# Fitting a minibinder to the helices of a CopG domain protein

How do you cover a long helical surface where aromatic rings and greasy side chains lie between charged ones? A binder has to shield the first kind from water without stranding the second. That was the problem posed by our target, a bacterial ribbon-helix-helix CopG domain-containing protein.

Here is the target: MAKPRVNIRISTKLYAQLCEAADKPGVTKTAIVEDALRAWFDPEARSVLEERLLVRMDAYDQRQADMERDLAFTYETLAHYVYYWLTRSEPIPEGERDIAHALGRKRFEYFLGQVALKLGSDQRSPAEHQYAESLEVVEQP

And here is the starting minibinder, 75 residues long: SAALDAIFDEMRAYVRKNAKTEKEYKFHMDFIDEFQEFFDKGEEANKDLGSPSFARTPKTLAQILLAAIEAHLMN

The predicted pose of the binder on its target:
């Protein structure tokens, strides 16, 4: 029984790959193409893998969108906080720098403790964890 | 949300108990009012979000703001 003939053009890259794969004893270009077409028309094997990959890619896209929204909200909160202080803060009066820095250090250490208490029972932020590990060098004249 | 409202109410209770001057009281009450408004606008803009991670981010930030108030009022 004669096999029908199909005449097609394919990319140079795929042709090179086909030639390389068929360079083994007992392997023909016809066998490789027929196996590829068999896999293409086998909806159970190819379709299940493709569906799983597409579902996983969609899940990753959704998680990335969620993280981007969280980051944007965090940034906007920080920007609003900075704006609030810029409209209300005053320079440290001359001669009061050492007192202000001492109070600021004490308040900042208390702040970090309160954040850890409020968040530590559920989860810790990576920034808080990283900062706590590097606390040994904080003071600056 | 009710969780965020509770945290902002906690901020107000802390300021009422611990502010020592009218200036401190007004400063922190204005802060709380402004940030609650900001968070309410952010929540409205994102209310079609069902992600657990996003729902936790405003709560986490509000807790940090509460800690900042506590630290500022700690003499």
């Amino acid at each position: 029984m004669a096999k029908p003939r199909v005449n097609i053009r394919i990319s140079t890259k795929l042709y090179a790959q086909l030639c390389e794969a068929a360079d083994k004893p007992g392997v023909t270009k016809t066998a490789i193409v027929e196996d590829a077409l068999r896999a293409w028309f086998d909806p159970e094997a190819r379709s299940v893998l493709e569906e799983r990959l597409l579902v996983r890619m969609d899940a990753y896209d959704q998680r990335q969108a969620d993280m981007e929204r969280d980051l944007a909200f965090t940034y906007e909160t920080l920007a609003h906080y900075v704006y609030y202080w810029l409209t209300r803060s005053e320079p440290i009066p001359e001669g009061e720098r050492d007192i202000a820095h001492a109070l600021g250090r004490k308040r900042f250490e208390y702040f970090l403790g309160q954040v850890a208490l409020k968040l530590g029972s559920d989860q810790r932020s990576p920034a808080e964890h990283q900062y706590a590990e590097s606390l040994e060098v904080v003071e600056q004249p | 949300s009710a969780a965020l409202d509770a945290i902002f109410d906690e901020m107000r209770a802390y300021v009422r108990k611990n502010a020592k001057t009218e200036k401190e009281y007004k400063f922190h009450m204005d802060f709380i009012d402004e940030f609650q408004e900001f968070f309410d606008k952010g929540e409205e803009a994102n209310k079609d979000l069902g992600s657990p991670s996003f729902a936790r981010t405003p709560k986490t930030l509000a807790q940090i703001l509460l800690a900042a108030i506590e630290a500022h009022l700690m003499n």

All the structures and binding outcomes that follow were predicted by computer, and none was measured.

At the start, the binder's second helix laid phenylalanines along the target's F73, Y81 and Y84. Its third helix ran from the target's D70 across to F111, V115 and K118. Let's take the mutations in turn.

## Trial 1: G42A

The binder's G42, in the second helix, only grazed the target's F73. With alanine there, predicted affinity rose. The new methyl group rested against the ring, probably filling a small gap, and alanine also favors a helix more than glycine does. G42A entered the running best.

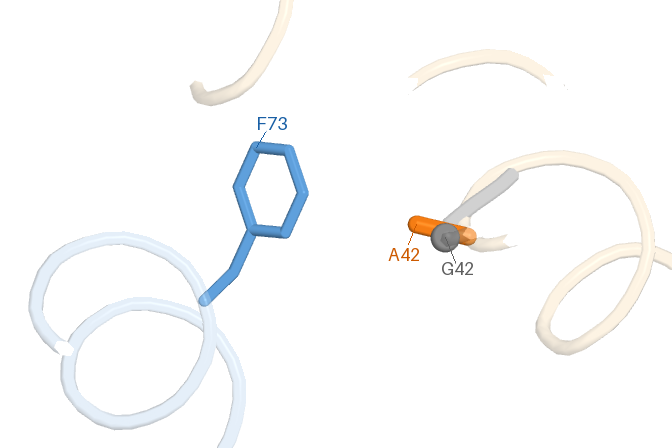
G42A beside target F73, with the old residue in gray, the new in orange and the target in blue. Here and below, any dashes link polar atoms that lie close in one sampled model; the discussion ignores those that don't recur across predictions.

## Trial 2: I64A/E70F

In the binder's third helix, I64 lay against target F111, V115 and L119, while E70 hydrogen-bonded to target Q114 and formed a salt bridge with K118. Predicted affinity fell sharply.

The alanine hardly reached F111 and V115, and the phenylalanine met target E139 instead. Neighboring contacts with K118 and L119 vanished, although binder K23 gained a salt bridge to target E90. Losing either the hydrophobic bulk or the polar pairing could have been responsible.

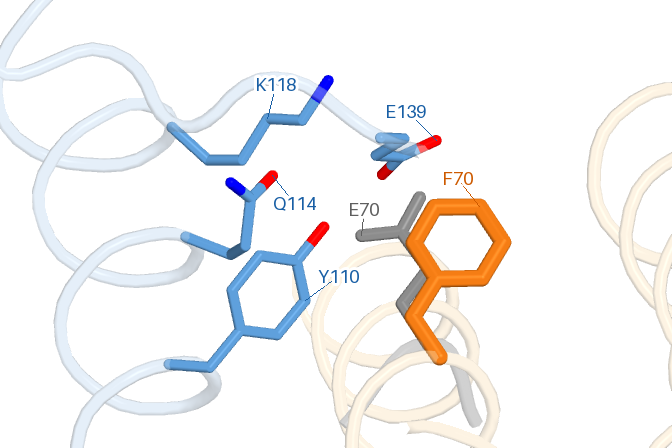
E70F with target Y110, Q114, K118 and E139.

## Trial 3: R56I/A67N

Binder R56 just brushed the target's Q123, whereas binder A67 nestled among target F111, Q114, V115 and K118. The pair brought a steep fall in predicted affinity, and the binder could no longer be placed reliably. Asparagine may have been too large and polar for the alanine's niche, though the two mutations were not separated.

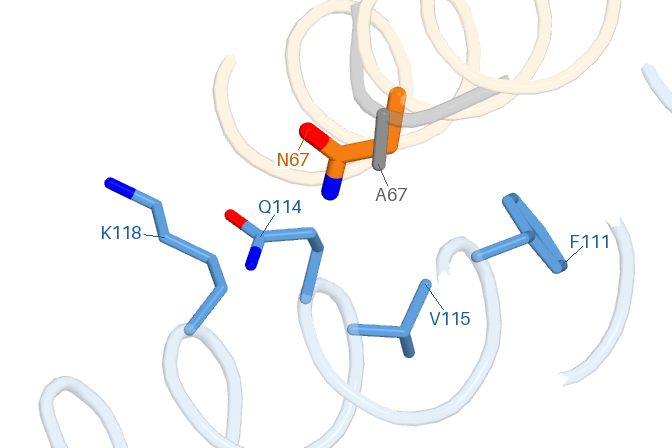
A67N with target F111, Q114, V115 and K118.

## Trial 4: P58R

Early in the binder's third helix, P58 leaned on the target's F73. Predicted affinity rose, and the mutation was carried forward. Arginine touched the same ring, binder S53 gained a hydrogen bond to target D70, and binder F38 lost contact with target H80. Proline lacks a backbone amide hydrogen, so replacing it plausibly let the helix settle.

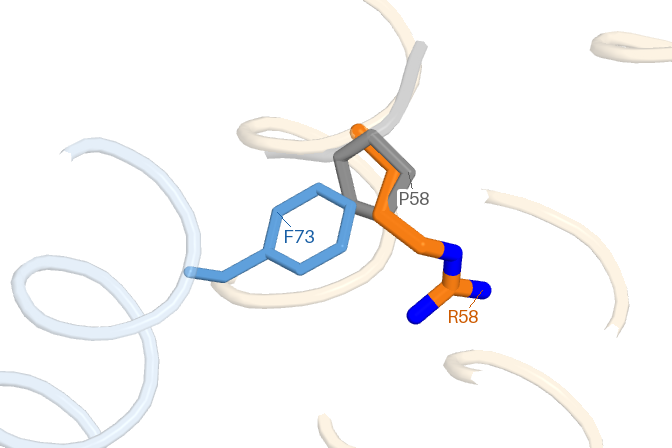
P58R next to target F73.

## Trial 5: R58M/M74Q

The binder's R58 now rested on target F73. In the binder's tail, M74 touched target K106, R107 and Y110, with a backbone hydrogen bond to R107. Predicted affinity hardly moved, so the running best stood.

Methionine kept the F73 contact, suggesting that position 58 did not need a charge. Glutamine retained the backbone bond and the Y110 contact, and the packing it gave up seemed to matter little.

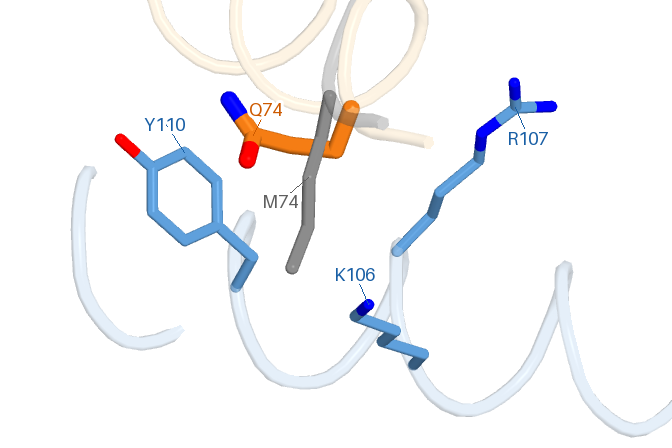
M74Q with target K106, R107 and Y110.

## Trial 6: L61P

Within the binder's third helix, L61 sat against the target's F73, T74 and T77. Proline sent predicted affinity far down, and no dependable bound arrangement emerged. It probably disrupted the helix while also removing a well-placed hydrophobic side chain.

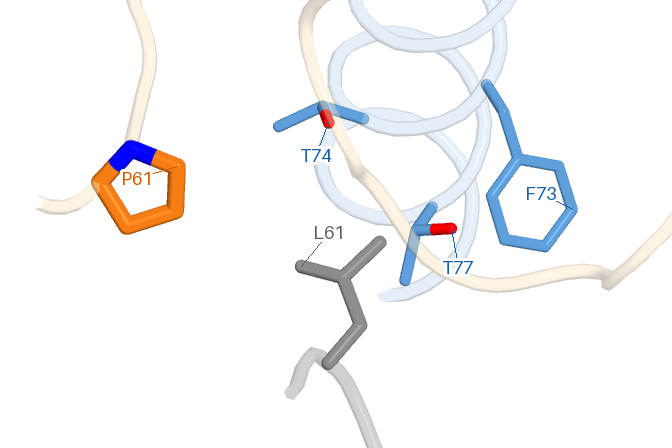
L61P laid onto the earlier design's pose, with target F73, T74 and T77.

## Trial 7: L49F/A67G

The binder's loop residue L49 skimmed target R69, and its A67 contacted target F111, Q114 and K118. Here predicted affinity fell.

Phenylalanine found no lasting partner, and glycine made only faint contact with target F111, V115 and K118. A new salt bridge from binder K59 to target D122 did not compensate. Losing alanine's methyl group and helical preference seemed the likelier cause, but the loop mutation may have contributed.

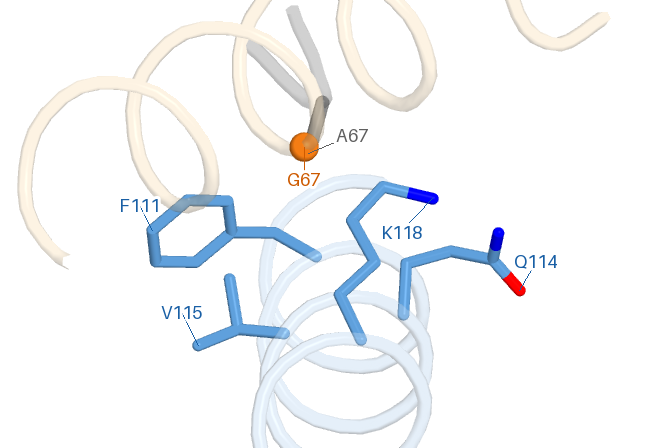
A67G with target F111, Q114, V115 and K118.

## Trial 8: A71T

Near the end of the third helix, binder A71 lay against target R107 and F111 and made a backbone hydrogen bond to R107. The fall in predicted affinity was large.

Threonine touched both residues and target Y110, but without that bond. Other contacts shifted too: binder H72 gained a hydrogen bond to target R88, while binder E34, L65 and A68 lost their packing against target Y84, Y81 and F111, respectively. A branched side chain in this tight spot may have pushed the binder out of position.

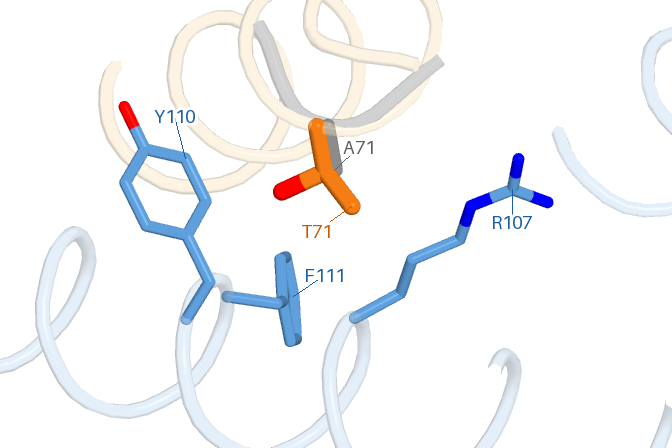
A71T with target R107, Y110 and F111, the old binder laid onto the new pose.

## Trial 9: K41E

K41, in the binder's second helix, had no consistent partner on the target. Reversing its charge left predicted affinity essentially unchanged. Glutamate found no partner either, which presumably explained the indifference, and the mutation was not kept.

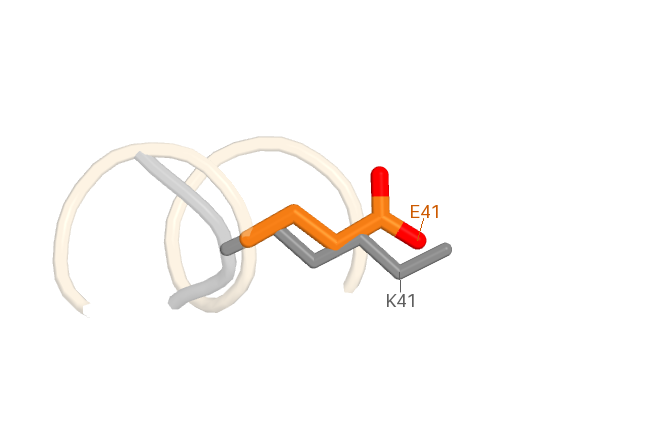
K41E, with no target residue near enough to draw.

## Trial 10: R58K

Back at binder position 58, arginine lay on the target's F73. Predicted affinity held level with lysine, and arginine stayed. Lysine touched the ring too. Arginine, methionine and lysine had now behaved alike, supporting the idea that the earlier gain came from replacing proline with a flexible, helix-friendly residue.

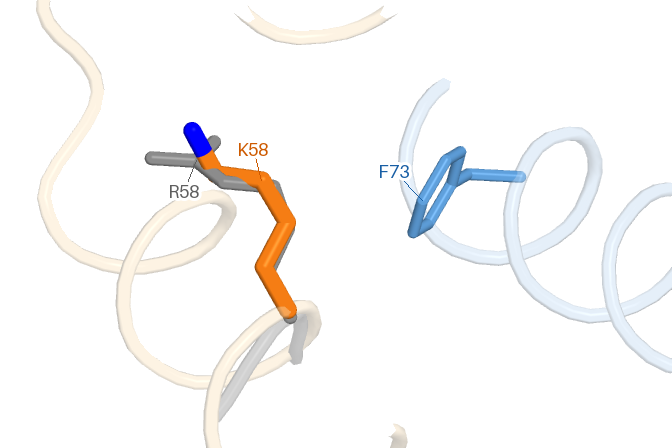
R58K next to target F73.

## Trial 11: L66M

The binder's L66 rested against the target's K118. There was no appreciable change in predicted affinity, and leucine remained. Methionine made the same contact, so either side chain could apparently cover the hydrocarbon stretch of that lysine.

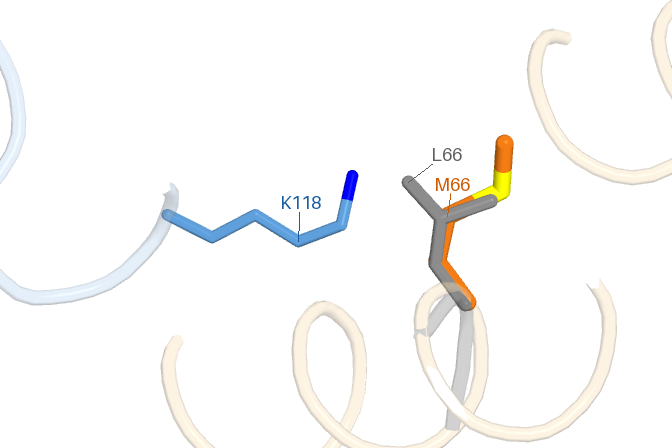
L66M beside target K118.

## Trial 12: I64E

In the running best, binder I64 touched the target's F111 and V115. Predicted affinity fell with glutamate. It kept V115 but lost F111, and the hydrogen bond from binder E70 to target Q114 disappeared. Stripping water from a carboxylate is costly, and this greasy patch probably offered little in return.

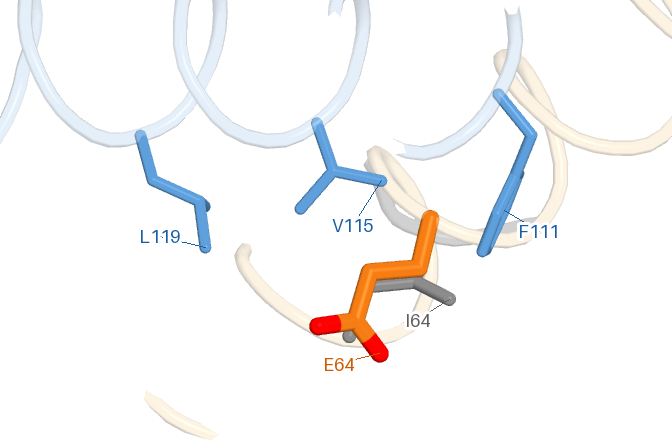
I64E with target F111, V115 and L119.

## Trial 13: Q63L/A68S

Along the third helix, binder Q63 contacted target K118 and L119, and binder A68 contacted target F111. Together the mutations raised predicted affinity, and both joined the running best.

Leucine kept glutamine's partners, perhaps matching their nonpolar surfaces better. Serine held on to F111 and added both packing and a hydrogen bond with target Y81. Either could have supplied the gain, since neither was tried alone.

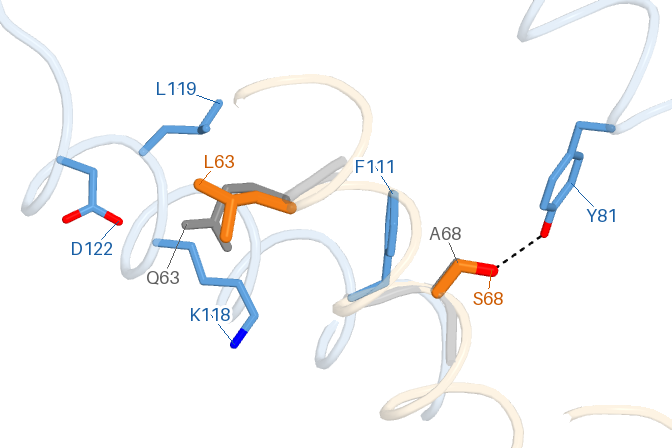
Q63L/A68S with target Y81, F111, K118, L119 and D122.

## Trial 14: L49Y

In the binder's loop, L49 still made only glancing contact with target R69. Predicted affinity stayed about where it was, and so did the running best.

Yet tyrosine lay against R69 and hydrogen-bonded to both it and target D66, while binder E70 lost its bond to target Q114. Why no gain? Perhaps those changes cancelled, or the new bonds merely replaced bonds to water.

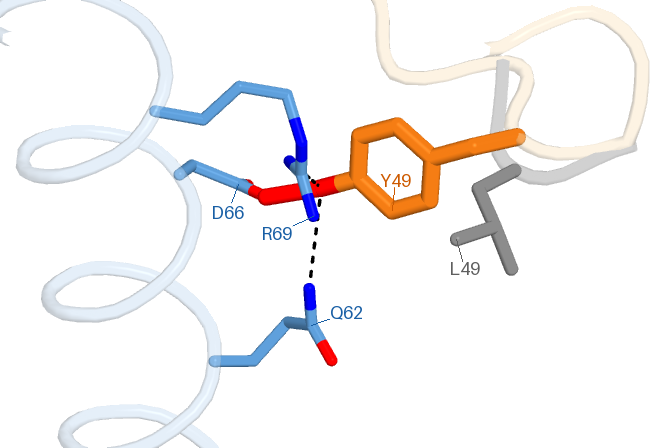
L49Y with target Q62, D66 and R69.

## Trial 15: S53V/L66D

At the start of the third helix, binder S53 hydrogen-bonded to target D70, and farther along L66 covered target K118. This combination lowered predicted affinity.

Valine, lacking a hydroxyl, scarcely met D70. Aspartate formed a salt bridge with K118, but binder E70 again lost its bond to target Q114. The missing serine bond was one plausible cost, and aspartate's poor helical preference was another.

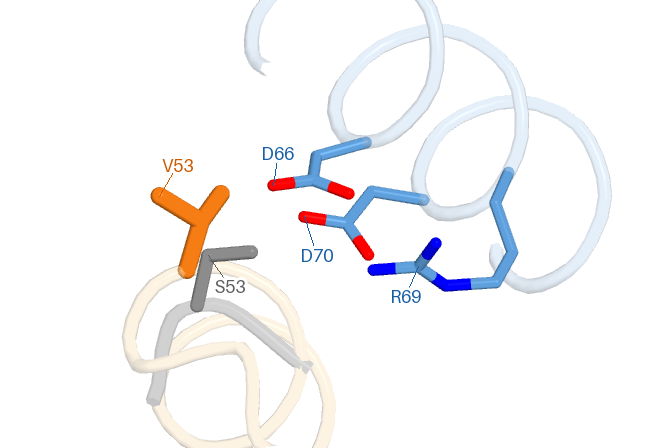
S53V with target D66, R69 and D70.

## Trial 16: K59I/S68E

Binder K59 touched target D122, while binder S68 lay against target Y81 and F111 and hydrogen-bonded to the tyrosine. Predicted affinity fell.

Isoleucine made no stable contact. Glutamate preserved serine's interactions, but binder L65 came away from Y81 and binder E70 lost its bond to target Q114. A bulky charge among aromatic rings, the loss of lysine near an aspartate, or both could have explained it.

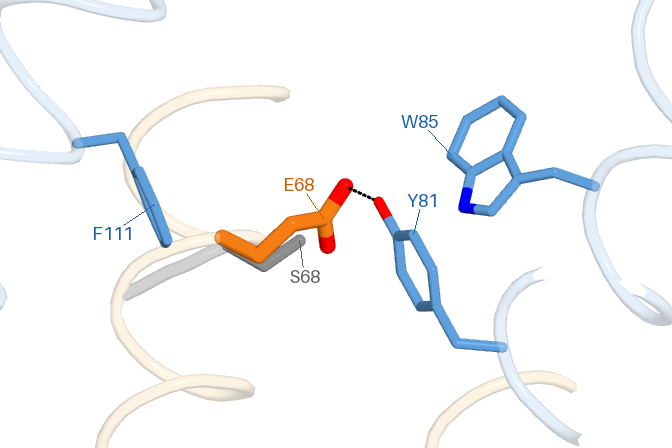
S68E with target Y81, W85 and F111.

## What this target wanted

The best design overall came from trial 13 and carried G42A/P58R/Q63L/A68S. Its predicted affinity stood far above that of the start, and its interface was modelled with confidence.

Here is its sequence: SAALDAIFDEMRAYVRKNAKTEKEYKFHMDFIDEFQEFFDKAEEANKDLGSPSFARTRKTLALILLASIEAHLMN

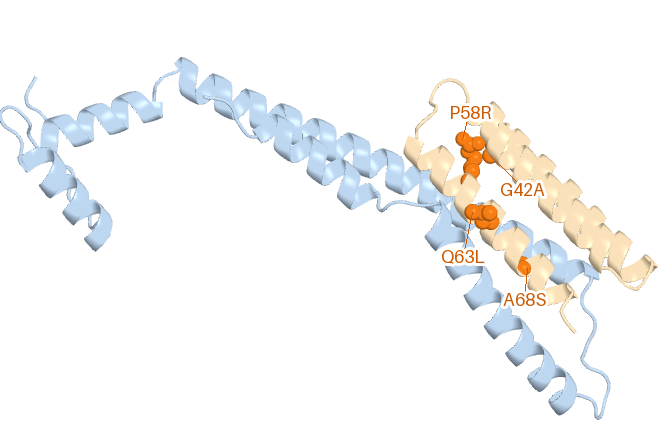
The final complex, with the target in pale blue, the binder in pale orange and the mutated side chains as orange spheres.

So what should you take away? The predictions favored a hydrophobic core on two helices. The binder's F27, F31, F35, F38 and F39, never varied here, lined the target from F73 to R88. Binder L61 covered target F73, T74 and T77, and binder I64 met target F111 and V115. Around this core, binder S53 and T57 offered hydrogen bonds to target D70, while binder E34 and E70 paired with target R88 and K118.

Where the helices came close, the predictions favored small binder residues: alanine at 42 and 71, and probably at 67. Position 58 accepted several long, helix-friendly side chains, and leucine at 63 with serine at 68 was favored as a pair. Positions 41, 49, 66 and 74 each tolerated a substitution.

The predictions argued against proline at binder positions 58 and 61, a carboxylate at 64 and threonine's branch at 71. And an extra hydrogen bond or salt bridge at the rim was no guarantee that predicted affinity would rise.